Reading nanobody substitutions against an amino acid kinase domain

The target, an aspartate/glutamate/uridylate kinase domain-containing protein from the TACK group of archaea: MAHPRELRRLCLELERLMEERRLLIVPGGGLFADAVRSVDAQLGLTPRASHLMALMSMNAYGILLADLAPRARLIERLDEAELGSAIILPYYEASQDPGLPMGWEATGDAVAARFAERLGVKLLILLKDVDGLLDGRGGLIEEVEASRVKGWSCLDPVAPRIIERAGITCLVLNGLVEGRLTEALRGGRPTMTLIKP

The starting nanobody: QVQLVESGGGLVQPGGSLRLSCAASGISVDGNIVGWYRQAPGKQRELVARSILAFVLDYADSVKGRFTISRDNDKSTVYLQMNSLKPEDTAVYYCNIEPLVPGSRGGYDSWGQGTQVTVSS

Predicted starting complex, target first:
């Protein structure tokens, strides 16, 4: 959609990283979820319908990622994550998860955080189209505790609560900028926000 | 298969310094969570310092500003620099290495034998 060249580059980076280390990827909804929001605005969907359609959008985006990173393994169940790196198609697990509220308050960030919680994962990286969380003057917030993340951030309101209660360290970084993810995983400090639980 | 060997402990006066080392074999230091824990007589083992990534460090409140965890990937070694030591720091110190994502590979909750640190006048 908006950044096809950057998406291709990111998928190549992800495919390489998945072969070098244990990496689990939860797709967002992308432009597919934007279509669901438009339909919801026009027709007034129930919270359950919006939720399920948003999750289906995330599965669609995950299949797109797998097409651009064809060596990546696709899974639908969290117990398959033990076998190695994978792209997780979230619909099956997330649609049945009572720990995820319905509606637009729980987005892909919340799904990723919830899966990290269920898997006992200690590090969550959220790839955004911004450099990190920004303060009211547009300055990058380099570090913040999850309990202090407010509803005015680029995160949905559910994800910070899960990050805090699960003891997850979370990084927010720009996925459109080449090499930032790789730098972070190799122990460098790219432009990003660190969220401490 | 996984072996962690702590060293560098000893007897030191209050205000002194020690540098603990943990030599790792059978598991990579790079790409894993590394940490130091301690256990004083009659107490539970407690976290002292943990490194999730080289720039993501977590310290117990009681040691902040005095202790520094670091790693040397080339030597497969984890360090704990302990400055301004207090009698309350007296304990057996253990290193630990665990994966960022739990999985079917070994090495979870791998512990060494520990190294004694005694701070007394």
């Amino acid at each position: 959609m908006a950044h096809p060249r950057e998406l291709r580059r990111l998928c190549l980076e992800l495919e390489r990283l998945m072969e070098e280390r244990r990496l689990l990827i939860v797709p967002g909804g992308g432009l597919f979820a934007d279509a669901v929001r438009s339909v919801d605005a026009q027709l007034g969907l129930t919270p359950r319908a919006s939720h399920l359609m948003a999750l289906m959008s995330m599965n669609a985006y995950g299949i797109l990622l797998a097409d651009l990173a064809p060596r990546a393994r696709l899974i639908e169940r969290l117990d398959e994550a033990e076998l190695g790196s994978a792209i997780i198609l979230p619909y099956y697990e997330a649609s049945q998860d009572p720990g995820l509220p319905m509606g637009w308050e729980a987005t892909g960030d919340a799904v990723a955080a919830r899966f990290a919680e269920r898997l006992g994962v200690k590090l969550l990286i959220l790839l955004k189209d911004v450099d990190g969380l920004l303060d009211g003057r547009g300055g990058l917030i380099e570090e913040v505790e999850a309990s202090r993340v407010k509803g005015w951030s680029c995160l949905d309101p559910v994800a910070p609560r899960i990050i805090e209660r699960a003891g997850i360290t979370c990084l927010v970084l720009n996925g459109l900028v080449e090499g930032r993810l790789t730098e972070a995983l190799r122990g460098g400090r790219p432009t990003m926000t660190l969220i401490k639980p | 298969q996984v072996q962690l060997v702590e060293s560098g402990g000893g007897l030191v006066q209050p205000g002194g310094s020690l540098r603990l080392s943990c030599a790792a074999s059978g598991i990579s230091v790079d790409g894993n969570i590394v940490g130091w824990y301690r256990q004083a007589p009659g107490k539970q083992r407690e976290l002292v310092a943990r490194s999730i990534l080289a720039f993501v460090l977590d310290y117990a409140d009681s040691v902040k500003g005095r202790f520094t965890i670091s790693r040397d990937n080339d030597k497969s070694t984890v360090y704990l620099q302990m400055n301004s030591l207090k009698p309350e720091d007296t304990a057996v110190y253990y290193c630990n290495i665990e994966p960022l994502v739990p999985g079917s590979r070994g090495g979870y909750d791998s512990w060494g034998q520990g190294t004694q640190v005694t701070v007394s006048s």

The target site spans strands (L24, L123, T169, L171, L194), helices (E82, L119, A184, L185) and loops (R21, R22, G120 to K122, G187 to R189, M192). Every structure and outcome here is computed, and none is measured. Numbering is sequential along each chain, not an antibody scheme. Each round alters the incumbent, the best binder so far, which initially has no reliable pose.

1. Can you tell whether L100→S, at a CDR3 position without known contacts, improves or worsens predicted binding? It worsens it. The pose stays uncertain, so any cost of losing the hydrophobic side chain is conjecture.

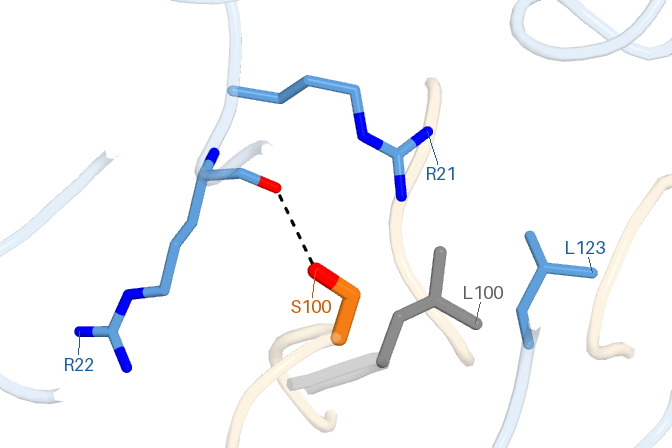
L100→S near target R21, R22 and L123, with the old side chain gray, the new orange and target residues blue. Throughout, dashed lines are the polar contacts of just the one model drawn; the text counts only contacts that most of the models share.

2. Claim: L53→A/E98→I, at CDR2 and CDR3 positions with no assigned partners, is predicted to beat the incumbent. Agree or disagree? Disagree; it does worse. No trustworthy pose emerges to explain why.

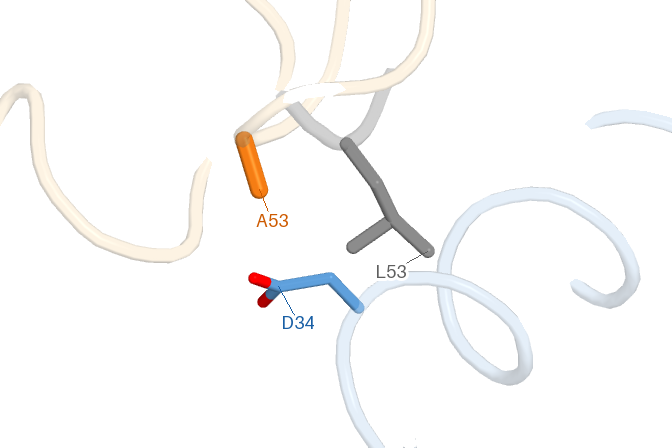
L53→A near target D34, with the old binder overlaid on the new pose.

3. Should F55→Y/V101→Y, in CDR2 and CDR3 of the still unplaced binder, be considered a predicted gain? No, it loses binding. Placement remains unresolved, and neither tyrosine can be blamed individually.

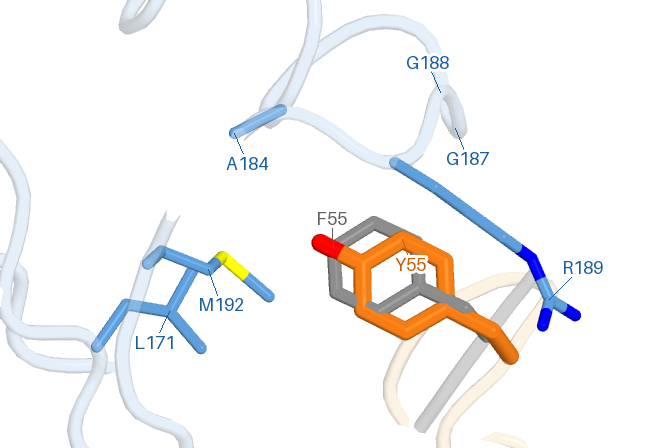
F55→Y near target L171, A184, G187 to R189 and M192.

4. Does L53→W/P102→F, again in CDR2 and CDR3 without established contacts, improve or worsen predicted binding? It worsens it. The added aromatic bulk yields no dependable pose to interpret.

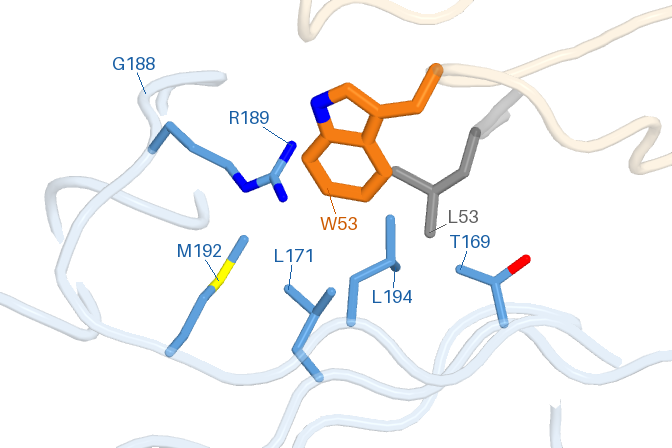
L53→W near target T169, L171, M192 and L194, with the old binder overlaid on the new pose.

5. Claim: D30→S, removing a CDR1 charge with no known partner, makes a better predicted binder. Agree or disagree? Disagree; it is worse. The charge may matter, but the model is too uncertain to show how.

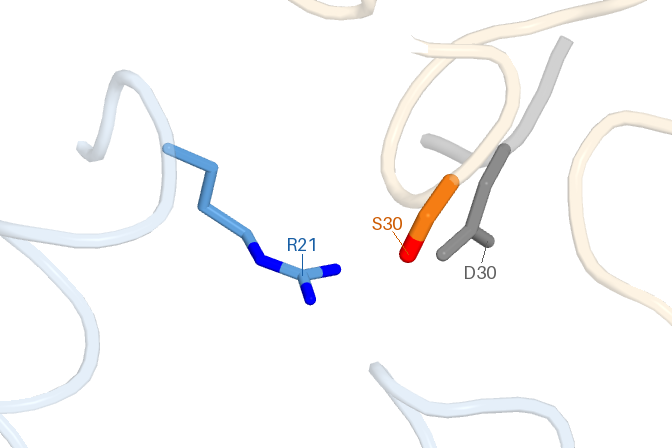
D30→S near target R21.

6. Should A54→P, at a CDR2 position without defined contacts, count as a predicted gain? Yes, it gains binding and becomes the incumbent. A credible pose appears, with P54 against target G187. Proline restricts the backbone and may hold CDR2 in a shape that fits this target loop.

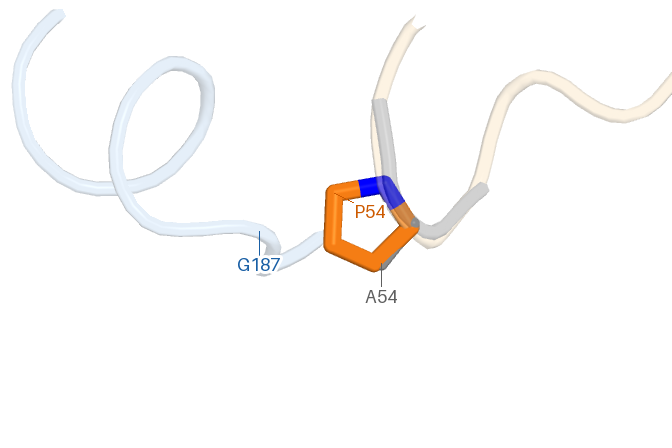
A54→P beside target G187.

7. CDR2's L53 rests against target L123. Does L53→N improve or worsen predicted binding? It worsens it greatly, and the pose becomes unreliable again. A polar amide is probably a poor replacement in this leucine-to-leucine contact.

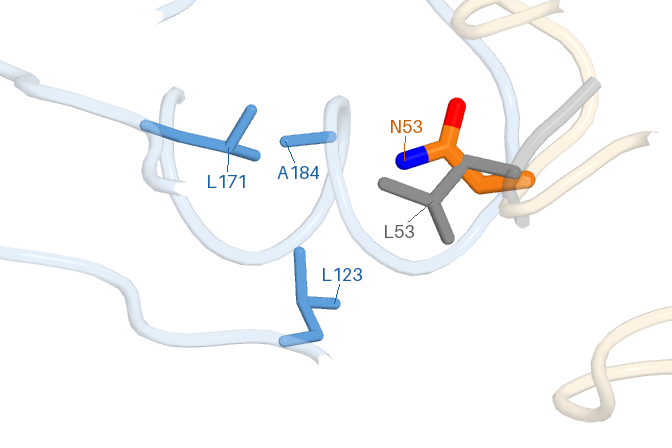
L53→N near target L123, L171 and A184, with the variant overlaid on the earlier pose.

8. In CDR3, V101 packs against target R22 and V121, while G103 grazes target R22 and E82. Claim: V101→I/G103→N is predicted to bind better. Agree or disagree? Agree, far better, and it takes over as incumbent. I101 additionally reaches target L24, and the backbones of I101 and P102 hydrogen-bond to target R22. N103 remains peripheral. Fuller hydrophobic packing is a plausible cause, though neither substitution is tested alone.

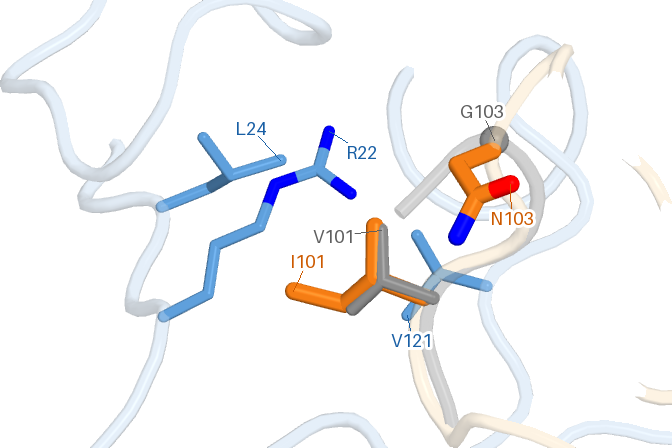
V101→I/G103→N with target R22, L24 and V121.

9. Binder F55 lies against target L171, A184, G187 to R189 and M192. L100 touches target L123 and pairs backbones with target K122, while N103 skims target R22 and E82. Should F55→Y/L100→I/N103→D be considered a predicted gain? Yes, and all three carry forward.

Y55 gives up target L171 but hydrogen-bonds to the backbone of target A184 and G188. I100 retains the pairing and adds packing on target K122. Binder D30 gains a salt bridge to target R21, while binder E98 loses one to target K122. The tyrosine hydroxyl may help offset D103 sitting near the like-charged target E82, but credit cannot be divided.

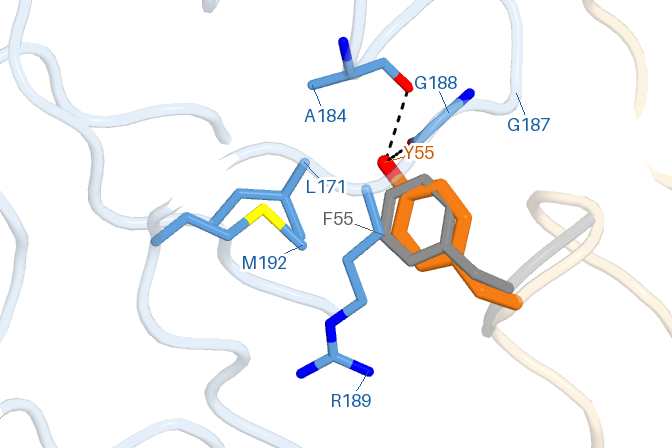
F55→Y with target L171, A184, G187 to R189 and M192.

10. Y55 nestles against the target's G187 loop, and I101 against target R22, L24 and V121. Does Y55→D/I101→K improve or worsen predicted binding? It worsens it sharply, leaving no reliable pose. Both substitutions put charge where nonpolar surface packed, and lysine may also be repelled by target R22.

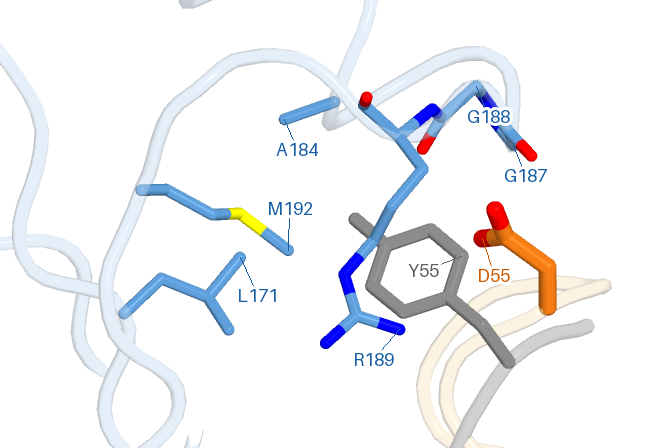
Y55→D with target L171, A184, G187 to R189 and M192.

11. CDR1's G31 brushes target R21, and L53 contacts target L123. Claim: G31→L/L53→Y is predicted to outdo the incumbent. Agree or disagree? Disagree; it is far worse. L31 packs on target R21 and L185, and binder I52 and Y55 find extra packing. However, Y53 leaves target L123 and only grazes G187, the D30 salt bridge breaks, and Y55 loses its hydrogen bond to target A184. The larger side chains seem to displace the binder.

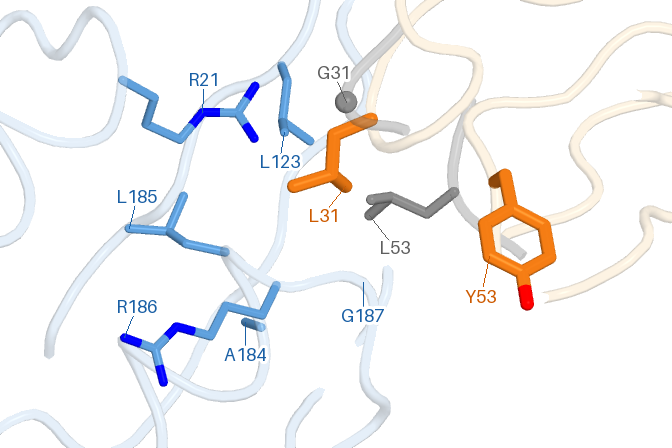
G31→L/L53→Y near target R21, L123 and A184 to G187, with the old binder overlaid on the new pose.

12. CDR3's S104 hydrogen-bonds to target E82. Should S104→R count as a predicted gain? No, it looks neutral, and the incumbent stays. R104 packs against target E82 and forms a salt bridge, while binder I52 picks up target L123. The costs of desolvating and ordering arginine may cancel the benefit.

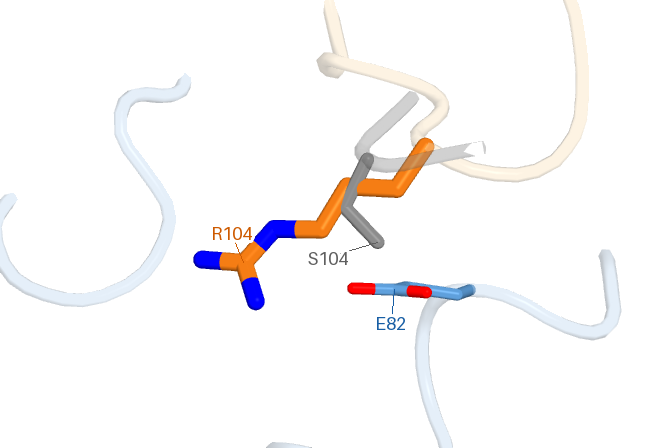
S104→R beside target E82.

13. CDR2's I52 lightly touches target K122 and T169, and P102 sits on target G120. Does I52→T/P102→Y improve or worsen predicted binding? It worsens it substantially, with no dependable pose. Losing proline may loosen CDR3, but the more polar residue at 52 could also be responsible.

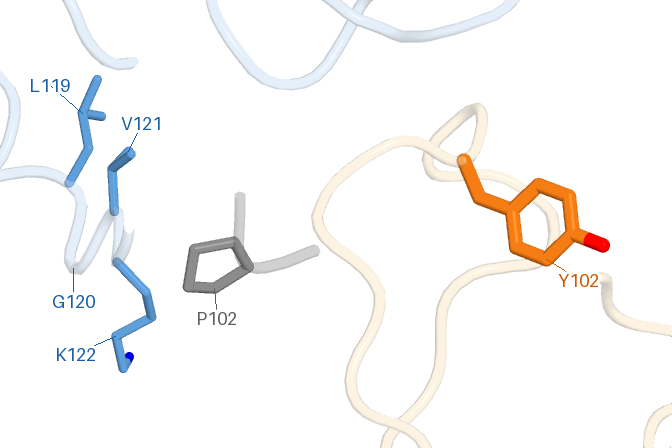
P102→Y near target L119 to K122, with the variant overlaid on the earlier pose.

14. CDR1's I33 leans on target K122, I52 grazes it, and I101 fills the patch at target L24. Claim: I33→R/I52→K/I101→T improves predicted binding. Agree or disagree? Disagree; it is much worse, and the binder cannot be placed reliably. Positive charges near target K122 and reduced hydrophobic packing at 101 are both plausible causes.

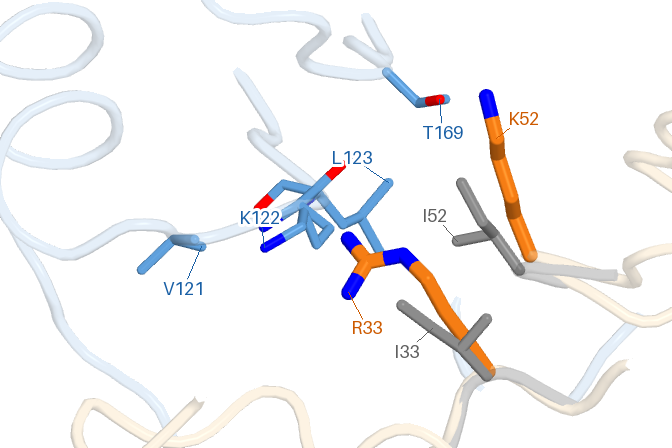
I52→K/I33→R near target V121 to L123 and T169, with the variant overlaid on the earlier pose.

15. P54 meets target G187, and I101 meets target R22, L24 and V121. Should P54→A/I101→Y be considered a predicted gain? No, it is a large loss. A54 scarcely reaches target G187, and Y101 hydrogen-bonds to the backbone of target R22 but misses L24. The D30 salt bridge disappears, as does binder V56's contact with target T169. Round 6 implicates the lost proline, and tyrosine may also fit poorly.

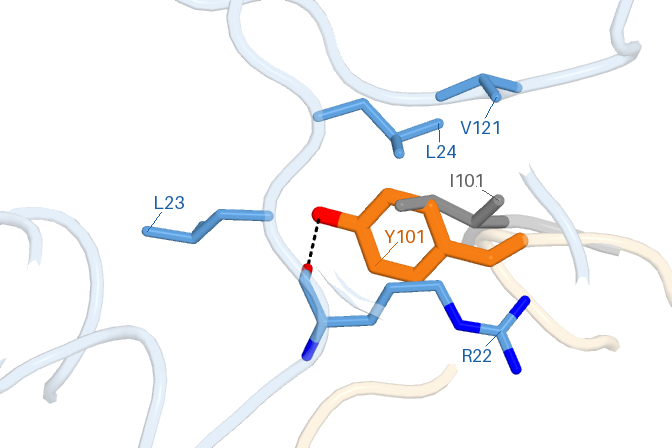
I101→Y with target R22 to L24 and V121.

16. Y55 holds the target's G187 loop, P102 touches target G120, and CDR3's R105 has no stable partner. Does Y55→K/P102→V/R105→P improve or worsen predicted binding? It worsens it markedly, and the pose changes. K55 makes no lasting contact. V102 pairs backbones with target L24 and V26, and P105 packs on target L14, I25 and L127. These contacts apparently cannot replace the earlier interface.

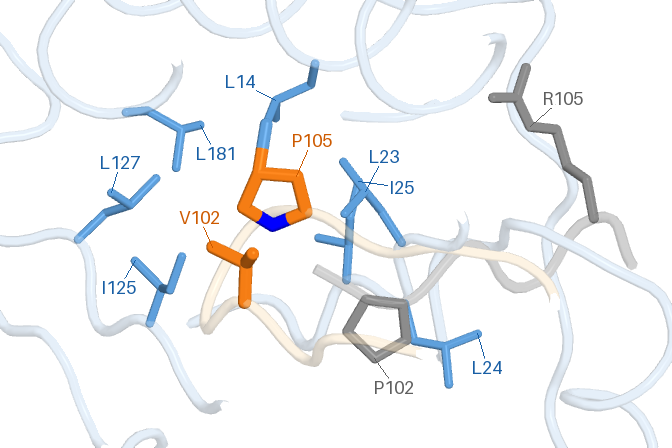
P102→V/R105→P near target L14, L23 to I25, I125, L127 and L181, with the old binder overlaid on the new pose.

17. I52 skims target K122 and T169, and S104 hydrogen-bonds to target E82. Claim: I52→K/S104→T gives a better predicted binder. Agree or disagree? Disagree; it is far worse. K52 hydrogen-bonds to target T169 and the G167 backbone, and binder E98 regains its salt bridge. Yet T104 hardly contacts target E82, L53 slides from target L123 to L171, and Y55 loses its hydrogen bond to target A184. CDR2 appears pulled out of position.

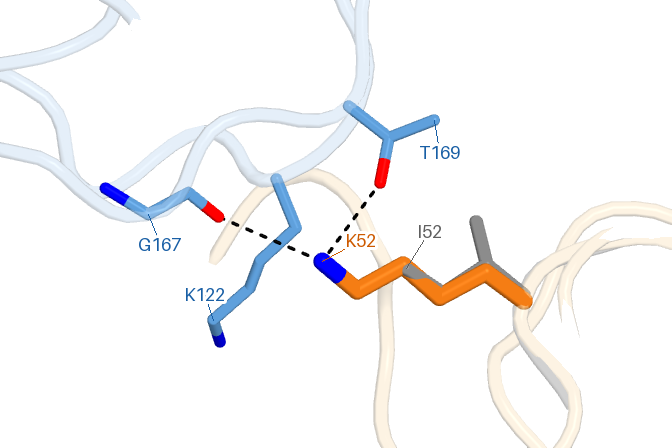
I52→K with target K122, G167 and T169.

18. L53 and I100 both pack on target L123, and I100 also engages target K122. Should L53→Y/I100→F count as a predicted gain? No, it loses heavily. F100 preserves the contacts of I100, but Y53 moves to target G187, which Y55 relinquishes, and the D30 salt bridge breaks. The resemblance to round 11 points toward Y53, without isolating it.

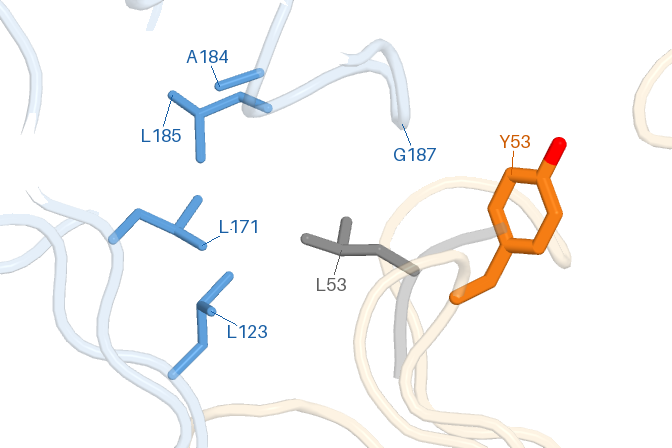
L53→Y with target L123, L171, A184, L185 and G187.

The best design comes from round 9 and carries A54→P/F55→Y/L100→I/V101→I/G103→D. It is predicted to bind far better than the start, with a moderately confident interface.

Its sequence: QVQLVESGGGLVQPGGSLRLSCAASGISVDGNIVGWYRQAPGKQRELVARSILPYVLDYADSVKGRFTISRDNDKSTVYLQMNSLKPEDTAVYYCNIEPIIPDSRGGYDSWGQGTQVTVSS

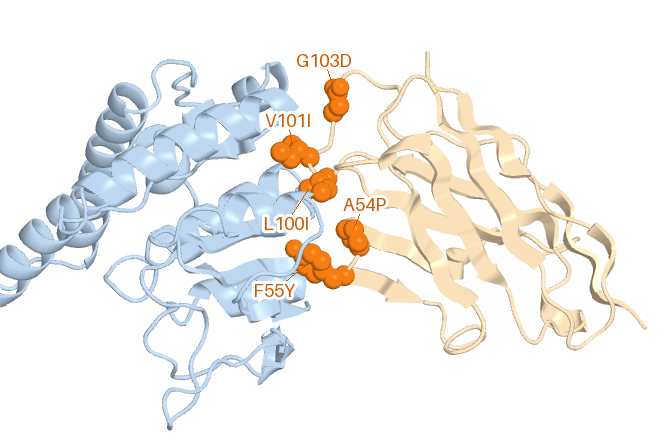
The final complex, with the target pale blue, the binder pale orange and side chains differing from the start as orange spheres.

For this target, the predictions favor a CDR2 with leucine at 53 against target L123, proline at 54 against target G187, and tyrosine at 55, able both to pack and to hydrogen-bond to the backbone of target A184 and G188. Binder V56 covers target T169 and L194. In CDR3, they favor branched hydrophobic residues at 100 and 101, lying along target K122 and L123 and reaching R22, L24 and V121, followed by proline against target G120. Around this core, binder I33 rests on target K122, an acidic residue at 30 faces target R21, and serine or arginine at 104 serves target E82 about equally.

The predictions disfavor asparagine at 53 and serine at 30 or 100. Evidence from combined substitutions also argues against aromatics at 53, charge at 33, 52, 55 or 101, and replacing I52 or P102. New contacts offer little predicted benefit when they come at the expense of this core.